# Designing a nanobody against a Phytophthora Crinkler protein

The target is Crinkler (CRN) from Phytophthora megakarya, possibly just one domain of it: MLKFYCLMAGKNGLLFSVDINKKQMVEDLQNATKDKWSNTLTGVDACELEIQLTKKGDEWRLSIIEHAALQLGEAEIPDNEKIPLTDPSALIEGVLTVAKMPDPPPGQIHLLVVIRQLQRKW

The starting nanobody, numbered sequentially along its chain: QVQLVESGGGLVQPGRSLRLSCAASGYTFSLYVMAWYRQAPGKQRELVASIFPEGGAVYADSVKGRFTISRDNGKNTVYLQMNSLKPEDTAVYYCNVYNLNYWGQGTQVTVSS

A model of the two together, with the target as the first chain:
């Protein structure tokens, strides 16, 4: 069982956790996120949630302290440090292996969750 | 409405301790990462510590080993135990939901040499 800390984009960056087995799929991450925030995500299907890894080199990119500092300085996470998980049938362990990422350590922000078409209300 | 009320600040000598409390209401407290921030005069507000709903905590380097964040989800309260206080810890301390742009009055901590 892995624990991912996830940051919702576009809604003042709500930070939350999802527990997922590494034999589960990216689709299972999308579903778990929708289930946790179903009231907030009214009108958004789980498949509309784009999951992105945050990495720098072969490490998880972002600590909470670093993210807090970036927000104060108006800096954004560079696009080359965000890896979209585009295949909902991919296994979590396979995604980590391909990205050369270790299991997610505690106290970091591992995933960004972007609602596709953030500029439209559903 | 979200309400966050900080308390426990004061004037203390260096090396002493204070415990800050934050009473929260108007939202489902147990779902959110909570944090303490501080702002000294003429400086930007900075993150001091954060605590996840399950109890994991992350600290700024400047306070590691001296400060402890904790939470009581049954009382909708977050705490900051501040030990071995230094003059550079002087600031207004704010609690908040992590990354939320809402700020109360805070509580003043003054550590005089």
């Amino acid at each position: 069982m892995l624990k991912f800390y996830c940051l919702m984009a576009g809604k003042n960056g709500l930070l939350f956790s999802v527990d997922i087995n590494k034999k589960q799929m990216v689709e299972d991450l999308q579903n778990a996120t929708k289930d946790k925030w179903s009231n907030t995500l009214t009108g958004v299907d789980a498949c509309e949630l784009e999951i992105q890894l945050t990495k720098k080199g072969d490490e998880w990119r972002l600590s909470i302290i670093e993210h807090a500092a970036l927000q104060l300085g108006e800096a954004e996470i560079p696009d080359n440090e965000k890896i979209p998980l585009t295949d909902p049938s991919a296994l979590i362990e396979g995604v980590l292996t391909v990205a050369k990422m270790p299991d997610p350590p505690p106290g970091q922000i591992h995933l960004l969750v972007v609602i596709r078409q953030l500029q439209r209300k559903w | 409405q979200v309400q966050l009320v900080e308390s426990g600040g004061g004037l203390v000598q260096p090396g002493r301790s204070l415990r800050l409390s934050c009473a929260a209401s108007g939202y489902t407290f147990s779902l959110y990462v909570m944090a303490w921030y501080r702002q000294a005069p003429g400086k930007q507000r900075e993150l001091v510590a954060s605590i996840f709903p399950e109890g994991g905590a992350v600290y700024a380097d400047s306070v590691k080993g001296r400060f402890t964040i904790s939470r009581d989800n049954g009382k909708n309260t977050v705490y900051l135990q501040m030990n071995s206080l230094k003059p550079e810890d002087t600031a207004v301390y704010y609690c908040n939901v992590y990354n939320l742009n809402y700020w109360g009055q805070g509580t003043q901590v003054t550590v005089s040499s």

All structures and binding changes here are computed predictions, not lab measurements.

1. What happens when L31K and Y32G in CDR1 join F52L and Y59L in CDR2? The binder's Y32 rests against target L14 and W37, and its F52 against target Y5, L15 and I64. Y59 only grazes target I65, and L31 has no steady partner. The variant scores far below its parent, the starting design, and has no reliable binding pose. Losing two aromatic contacts may explain this, though the four mutations cannot be separated.

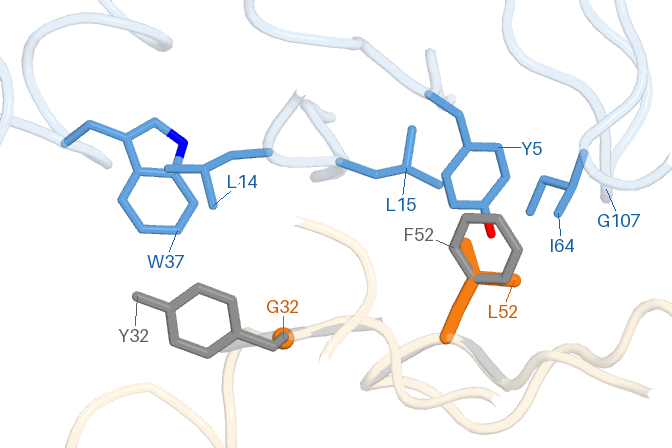
F52L and Y32G, overlaid on the parent's pose near target Y5, L14, L15 and W37, with old side chains gray, new ones orange and target residues blue. Here and below, any dashes link polar atoms that lie close in one sampled model; the text follows the consensus of the predictions, so the two can differ.

2. How do Y32I, V33M, S50L and N99L fare together? Besides Y32, these replace V33, which meets target L15, and two lightly engaged polar residues: S50 beside target I64, and CDR3's N99 near target L7, N12, G13, H67 and Q71. The set is predicted to weaken binding sharply, leaving the pose uncertain. Hydrophobic side chains may not help unless their shapes also fit.

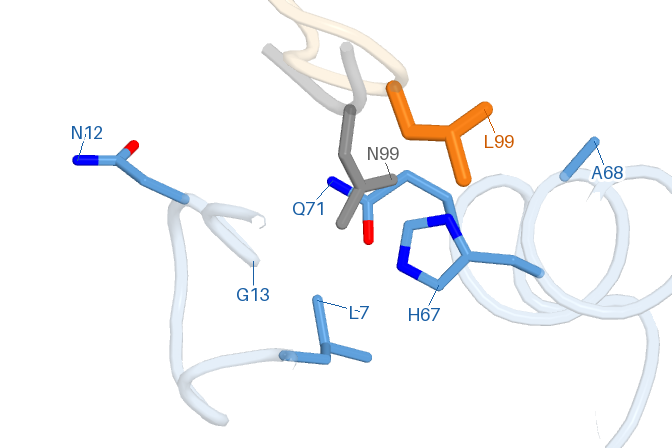
N99L with target L7, N12, G13, H67 and Q71.

3. What does L31R do alone? The original CDR1 leucine makes no lasting contact with the target. Arginine scores far below the parent, with no dependable pose. No lost contact accounts for the drop.

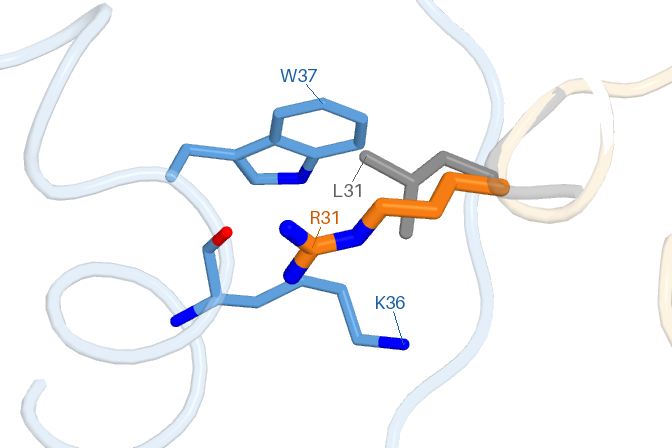
L31R, overlaid on the parent's pose, with target K36 and W37.

4. Can the interface take Y32H, V33L, F52S and N99G at once? The first three positions cover target L14, W37, L15, Y5 and I64, while N99 makes only glancing contacts. Predicted binding is much weaker, and the nanobody cannot be placed with confidence. Serine offers little of phenylalanine's nonpolar surface and glycine may loosen CDR3, but any of the four could contribute.

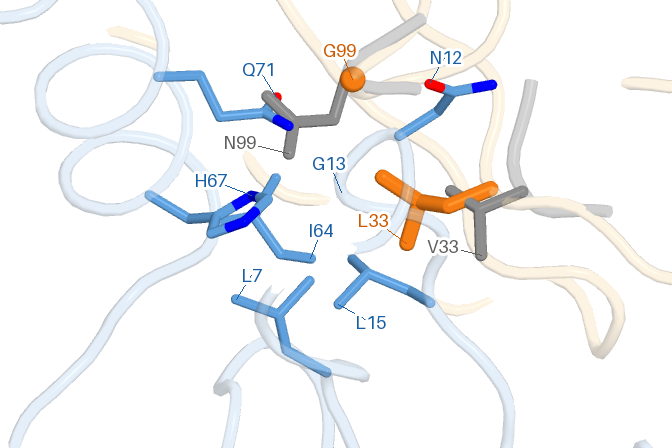
N99G and V33L with target N12, G13, L15, H67 and Q71.

5. What about Y32I with three CDR2 mutations, S50W, E54Q and V58W? Y32 lies on target L14 and W37, and V58 on target I65 and G107. S50 brushes target I64, and E54 brushes target K3 and Y5. This variant falls far below the parent and yields no clear pose. Two tryptophans in place of small residues may crowd the interface, though neither is tested alone.

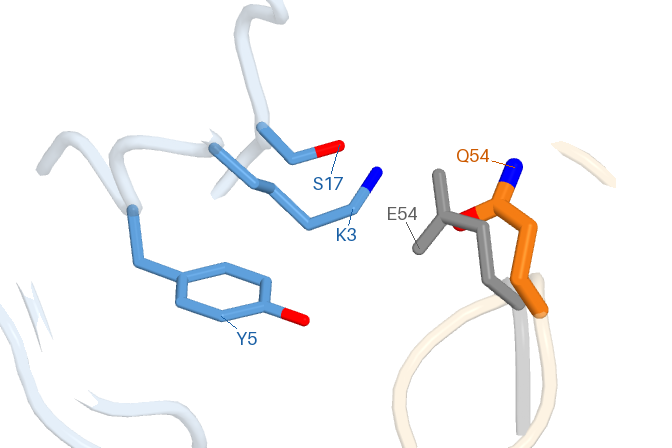
E54Q, overlaid on the parent's pose, with target K3, Y5 and S17.

6. What is the effect of F52L by itself? The binder's phenylalanine spans Y5 and L15 on the target's strands and I64 on a helix. Leucine is predicted to weaken binding greatly, and the pose becomes unreliable. Since leucine is also hydrophobic, the ring's breadth and flat shape probably matter. This mutation could have been enough to sink the first variant.

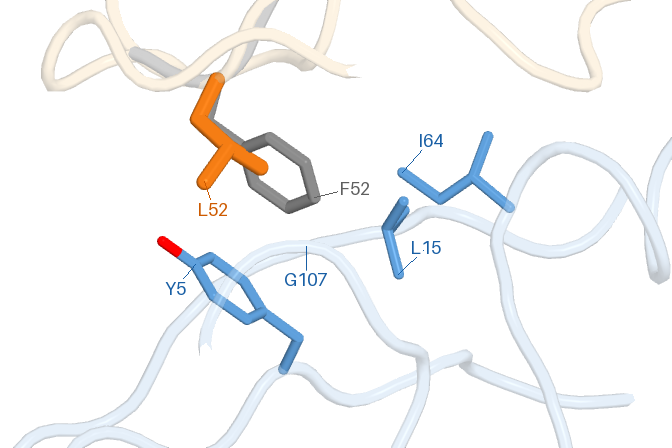
F52L, overlaid on the parent's pose, with target Y5, L15 and I64.

7. Does one extra methylene, N99Q, make a difference? The CDR3 asparagine lightly touches target L7, N12, G13, H67 and Q71. The variant scores far below the parent, without a trustworthy pose. Such faint contacts explain little, although the space may suit only a short amide.

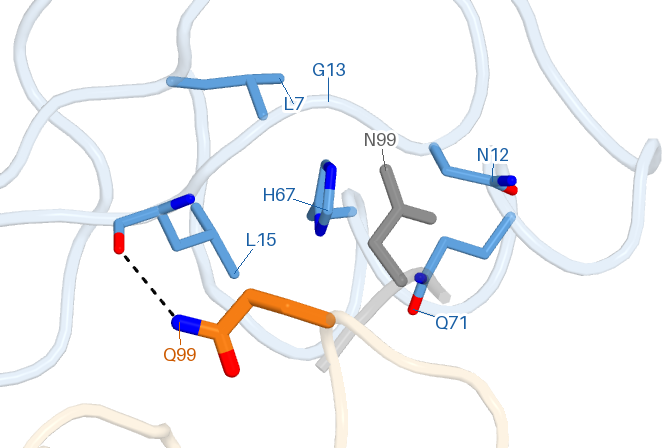
N99Q with target L7, N12, G13, H67 and Q71.

8. How does F52T compare with the parent? It puts a small, branched, polar residue where the ring meets target Y5, L15 and I64. Predicted binding drops steeply, and no convincing pose emerges. Like leucine, threonine probably cannot bridge those three side chains.

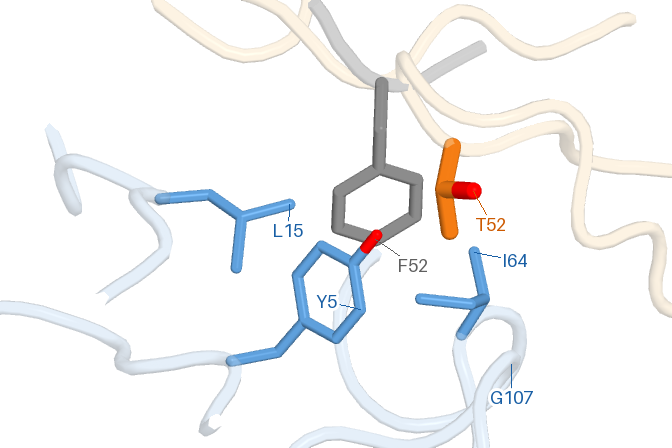
F52T with target Y5, L15 and I64.

9. What follows from V33Q in CDR1? The valine sits against target L15. Glutamine scores far lower and leaves the binding pose unresolved. A longer, polar side chain is likely a poor partner for that leucine, as burying an amide is costly without hydrogen bonds to compensate.

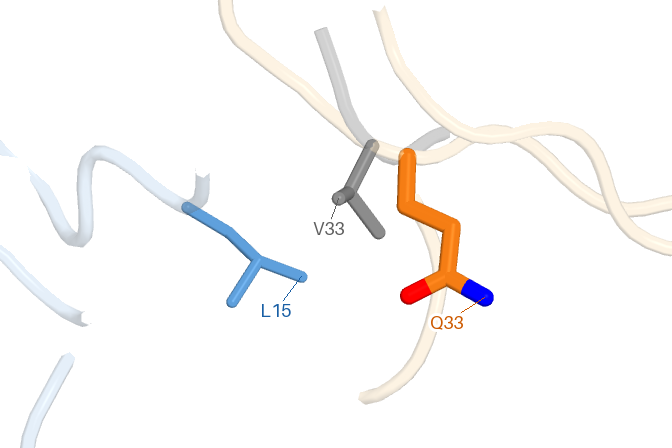
V33Q with target L15.

10. Where do L31W, Y32M, V58H and N99H take the design? Y32 contacts target L14 and W37, and V58 target I65 and G107, whereas L31 and N99 touch little. The combination lands far below the parent, with no credible pose. It alters two packing residues and the apparently sensitive position 99, so the cause is unclear.

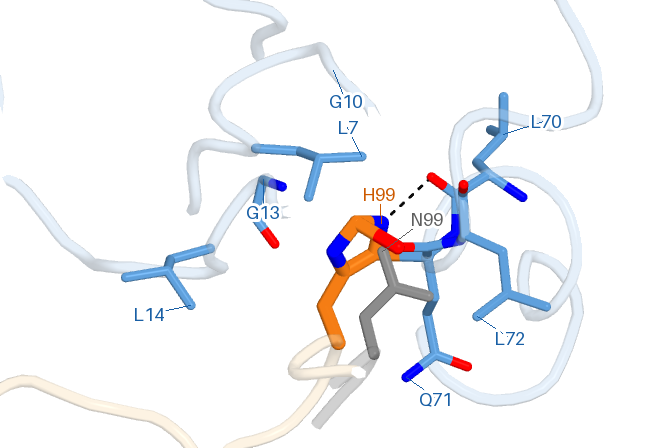
N99H with target L7, G13, L14 and Q71.

11. What does Y98R do in CDR3? The tyrosine nestles against target L15, I64 and H67, and hydrogen-bonds to H67 and the backbone of I64 and A68. Arginine is predicted to weaken binding severely, and the pose is no longer well defined. It can donate hydrogen bonds, but probably cannot reproduce the way a rigid ring packs while holding a hydroxyl in place.

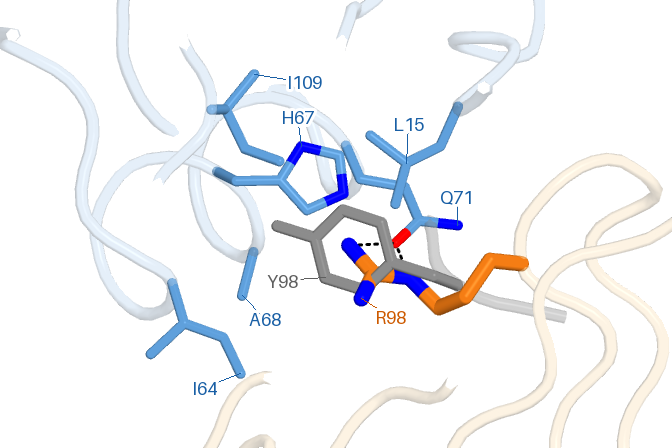
Y98R with target L15, I64, H67 and A68.

12. How does CDR2 respond to S50R, F52M, V58F and Y59F? F52 and V58 lie against target Y5, L15, I64, I65 and G107, while S50 and Y59 skim I64 and I65 respectively. The variant scores far below the parent and lacks a reliable pose. That fits a need for the ring at 52, though a charge beside target I64 could also hurt.

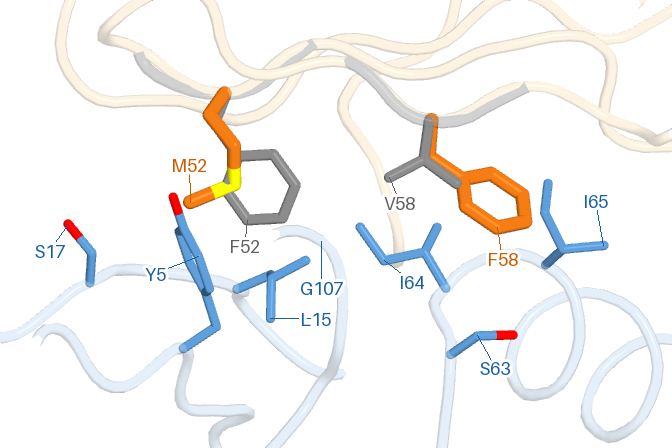
F52M and V58F, overlaid on the parent's pose, with target Y5, L15, I64, I65 and G107.

13. What if Y32D and S50N accompany F52L and Y98R? S50 hardly reaches target I64, but the three aromatics together cover target Y5, L14, L15, W37, I64 and H67. Predicted binding is far weaker, with the pose left in doubt. F52L and Y98R each cause a large drop alone, so little can be learned about the other two.

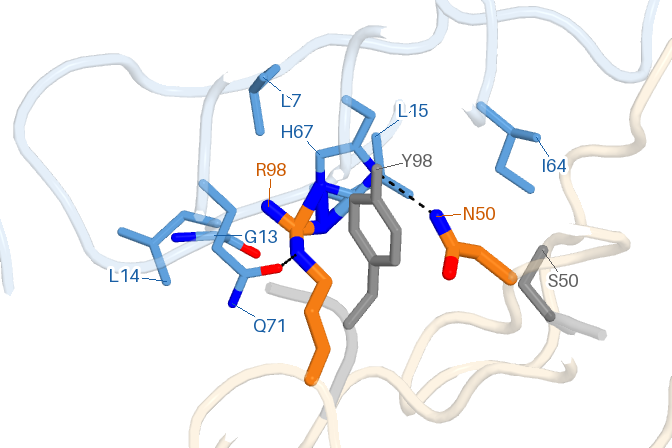
Y98R and S50N with target L15, I64, H67 and Q71.

14. What does removing a CDR2 charge with E54S do? The glutamate only brushes target K3 and Y5. Serine scores far below the parent, and no firm pose is found. The sparse contacts do not explain this, but attraction between the glutamate and the target lysine may help orient the loop.

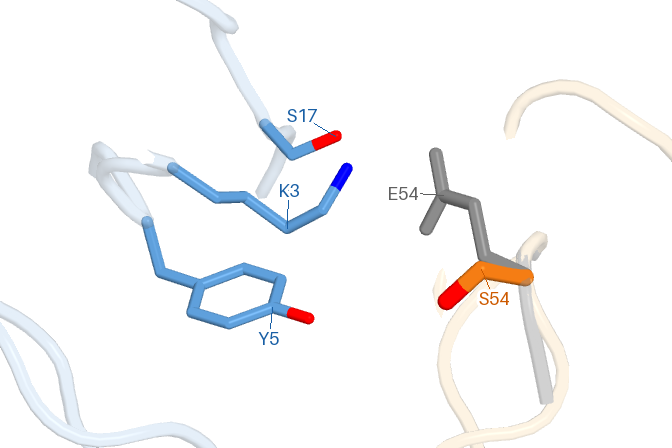
E54S, overlaid on the parent's pose, with target K3, Y5 and S17.

15. How does L100Q in CDR3 play out? The leucine just reaches N12, in a target loop. Glutamine is predicted to strengthen binding greatly, and this variant becomes the parent. Q100 hydrogen-bonds to the backbone of target N12 and lies against N12 and L14, while the binder's E54 gains a salt bridge with target K3. The amide likely anchors CDR3 by pairing with loop backbone, which a leucine side chain cannot do.

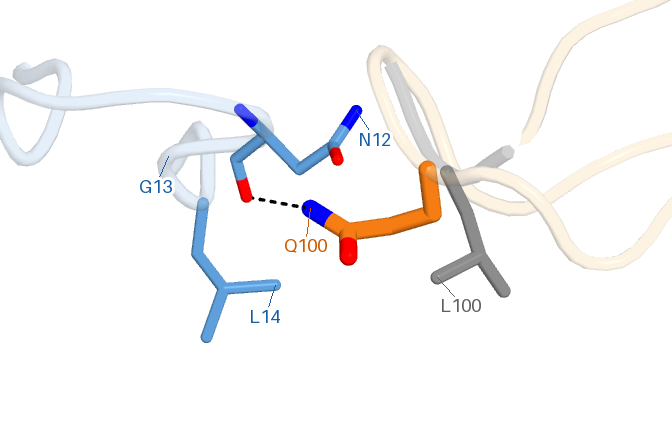
L100Q with target N12, G13 and L14.

16. What does G56F bring to the new parent? This CDR2 glycine has no consistent contact with the target. The variant scores about level with the parent, so the mutation is not kept. The new ring does settle against target Y5, P106 and G107. That contact may be too peripheral to matter, or offset by giving up glycine's backbone freedom.

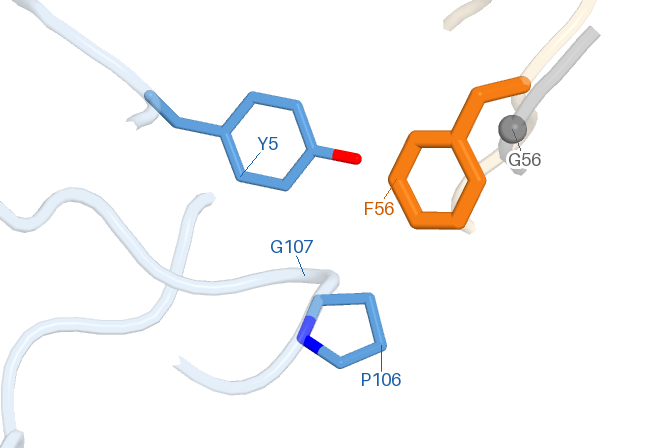
G56F with target Y5, P106 and G107.

17. What happens when L31R, G56F, Y59F and N101D are combined? In the parent, L31 grazes target W37 and Y59 grazes target I65, while G56 and CDR3's N101 have no steady partners. The variant scores above the parent, and all four mutations carry forward. R31 hydrogen-bonds to the backbone of target K36, and D101 to target N12. F56 again meets target Y5, P106 and G107, and F59 still only skims I65. The new hydrogen bonds are a plausible source of the gain, but no mutation can be credited alone. L31R scored far lower in the starting design, so its effect seems to depend on context, perhaps on Q100 securing the pose.

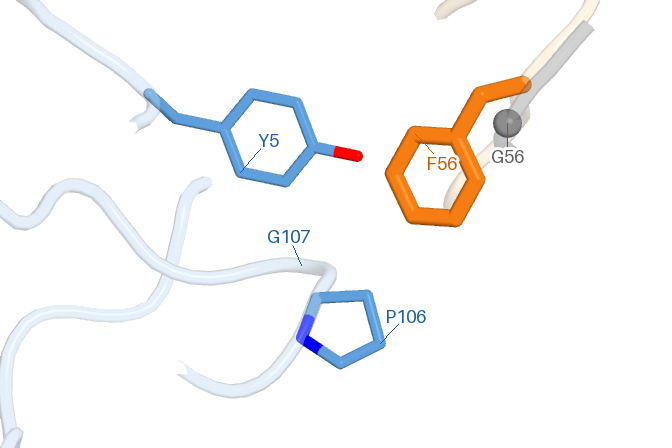
G56F with target Y5, P106 and G107.

18. How does this parent handle Y32W, V33I, S50Y and F59L? Y32 sits on target L14 and W37, and V33 on target L15, while S50 and F59 lightly touch target I64 and I65 respectively. The set is predicted to weaken binding drastically and gives no dependable pose, so it is dropped. Three of the side chains grow, and crowding around target L15 and I64 is one possible cause.

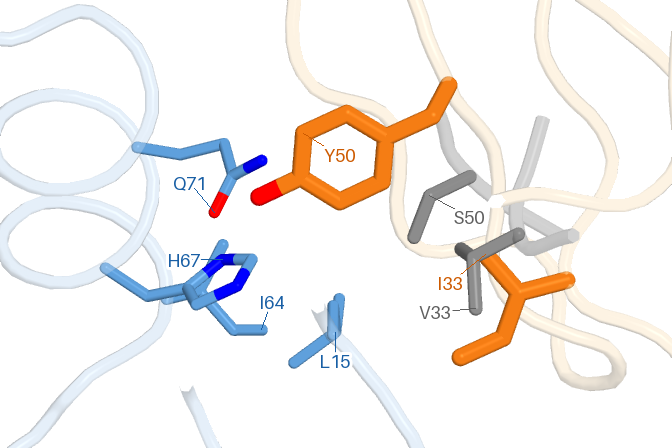
V33I and S50Y with target L15, I64, H67 and Q71.

The best design is variant 17, which carries L31R, G56F, Y59F, L100Q and N101D. It scores far above the starting nanobody and has a confidently predicted interface.

Its sequence is: QVQLVESGGGLVQPGRSLRLSCAASGYTFSRYVMAWYRQAPGKQRELVASIFPEGFAVFADSVKGRFTISRDNGKNTVYLQMNSLKPEDTAVYYCNVYNQDYWGQGTQVTVSS

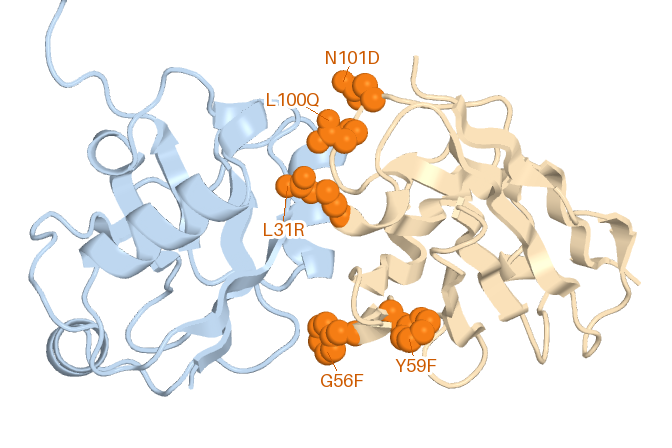
The final complex, with the target pale blue, the binder pale orange and side chains that differ from the start as orange spheres.

For this target, the predictions favor aromatic rings on the hydrophobic patch around its L15 and I64. The binder's F52 covers target Y5, L15, F16, S17 and I64, while Y98 combines packing with hydrogen bonds to the target helix. Compact V33 suits target L15. Y32, against target L14 and W37, and V58, against target I64, also look worth keeping, though neither was changed alone. The framework contributes too: the binder's L47 lies on target I64, I65 and A68, and its Y37, Q44 and R45 meet target L72.

Along the target's N12–G13 loop, the predictions favor polar CDR3 side chains. N99 hydrogen-bonds to the G13 backbone, Q100 to the N12 backbone and D101 to N12, with Q100 giving the clearest single gain. The binder's E54 is best left acidic. R31 and F56 add contacts at the edge, but their individual benefit is unproven.

The predictions disfavor replacing the rings at 52 or 98, putting a long polar residue at 33, lengthening N99 or trimming E54 to serine. Every variant that enlarged S50 also scored far lower, though always alongside other mutations.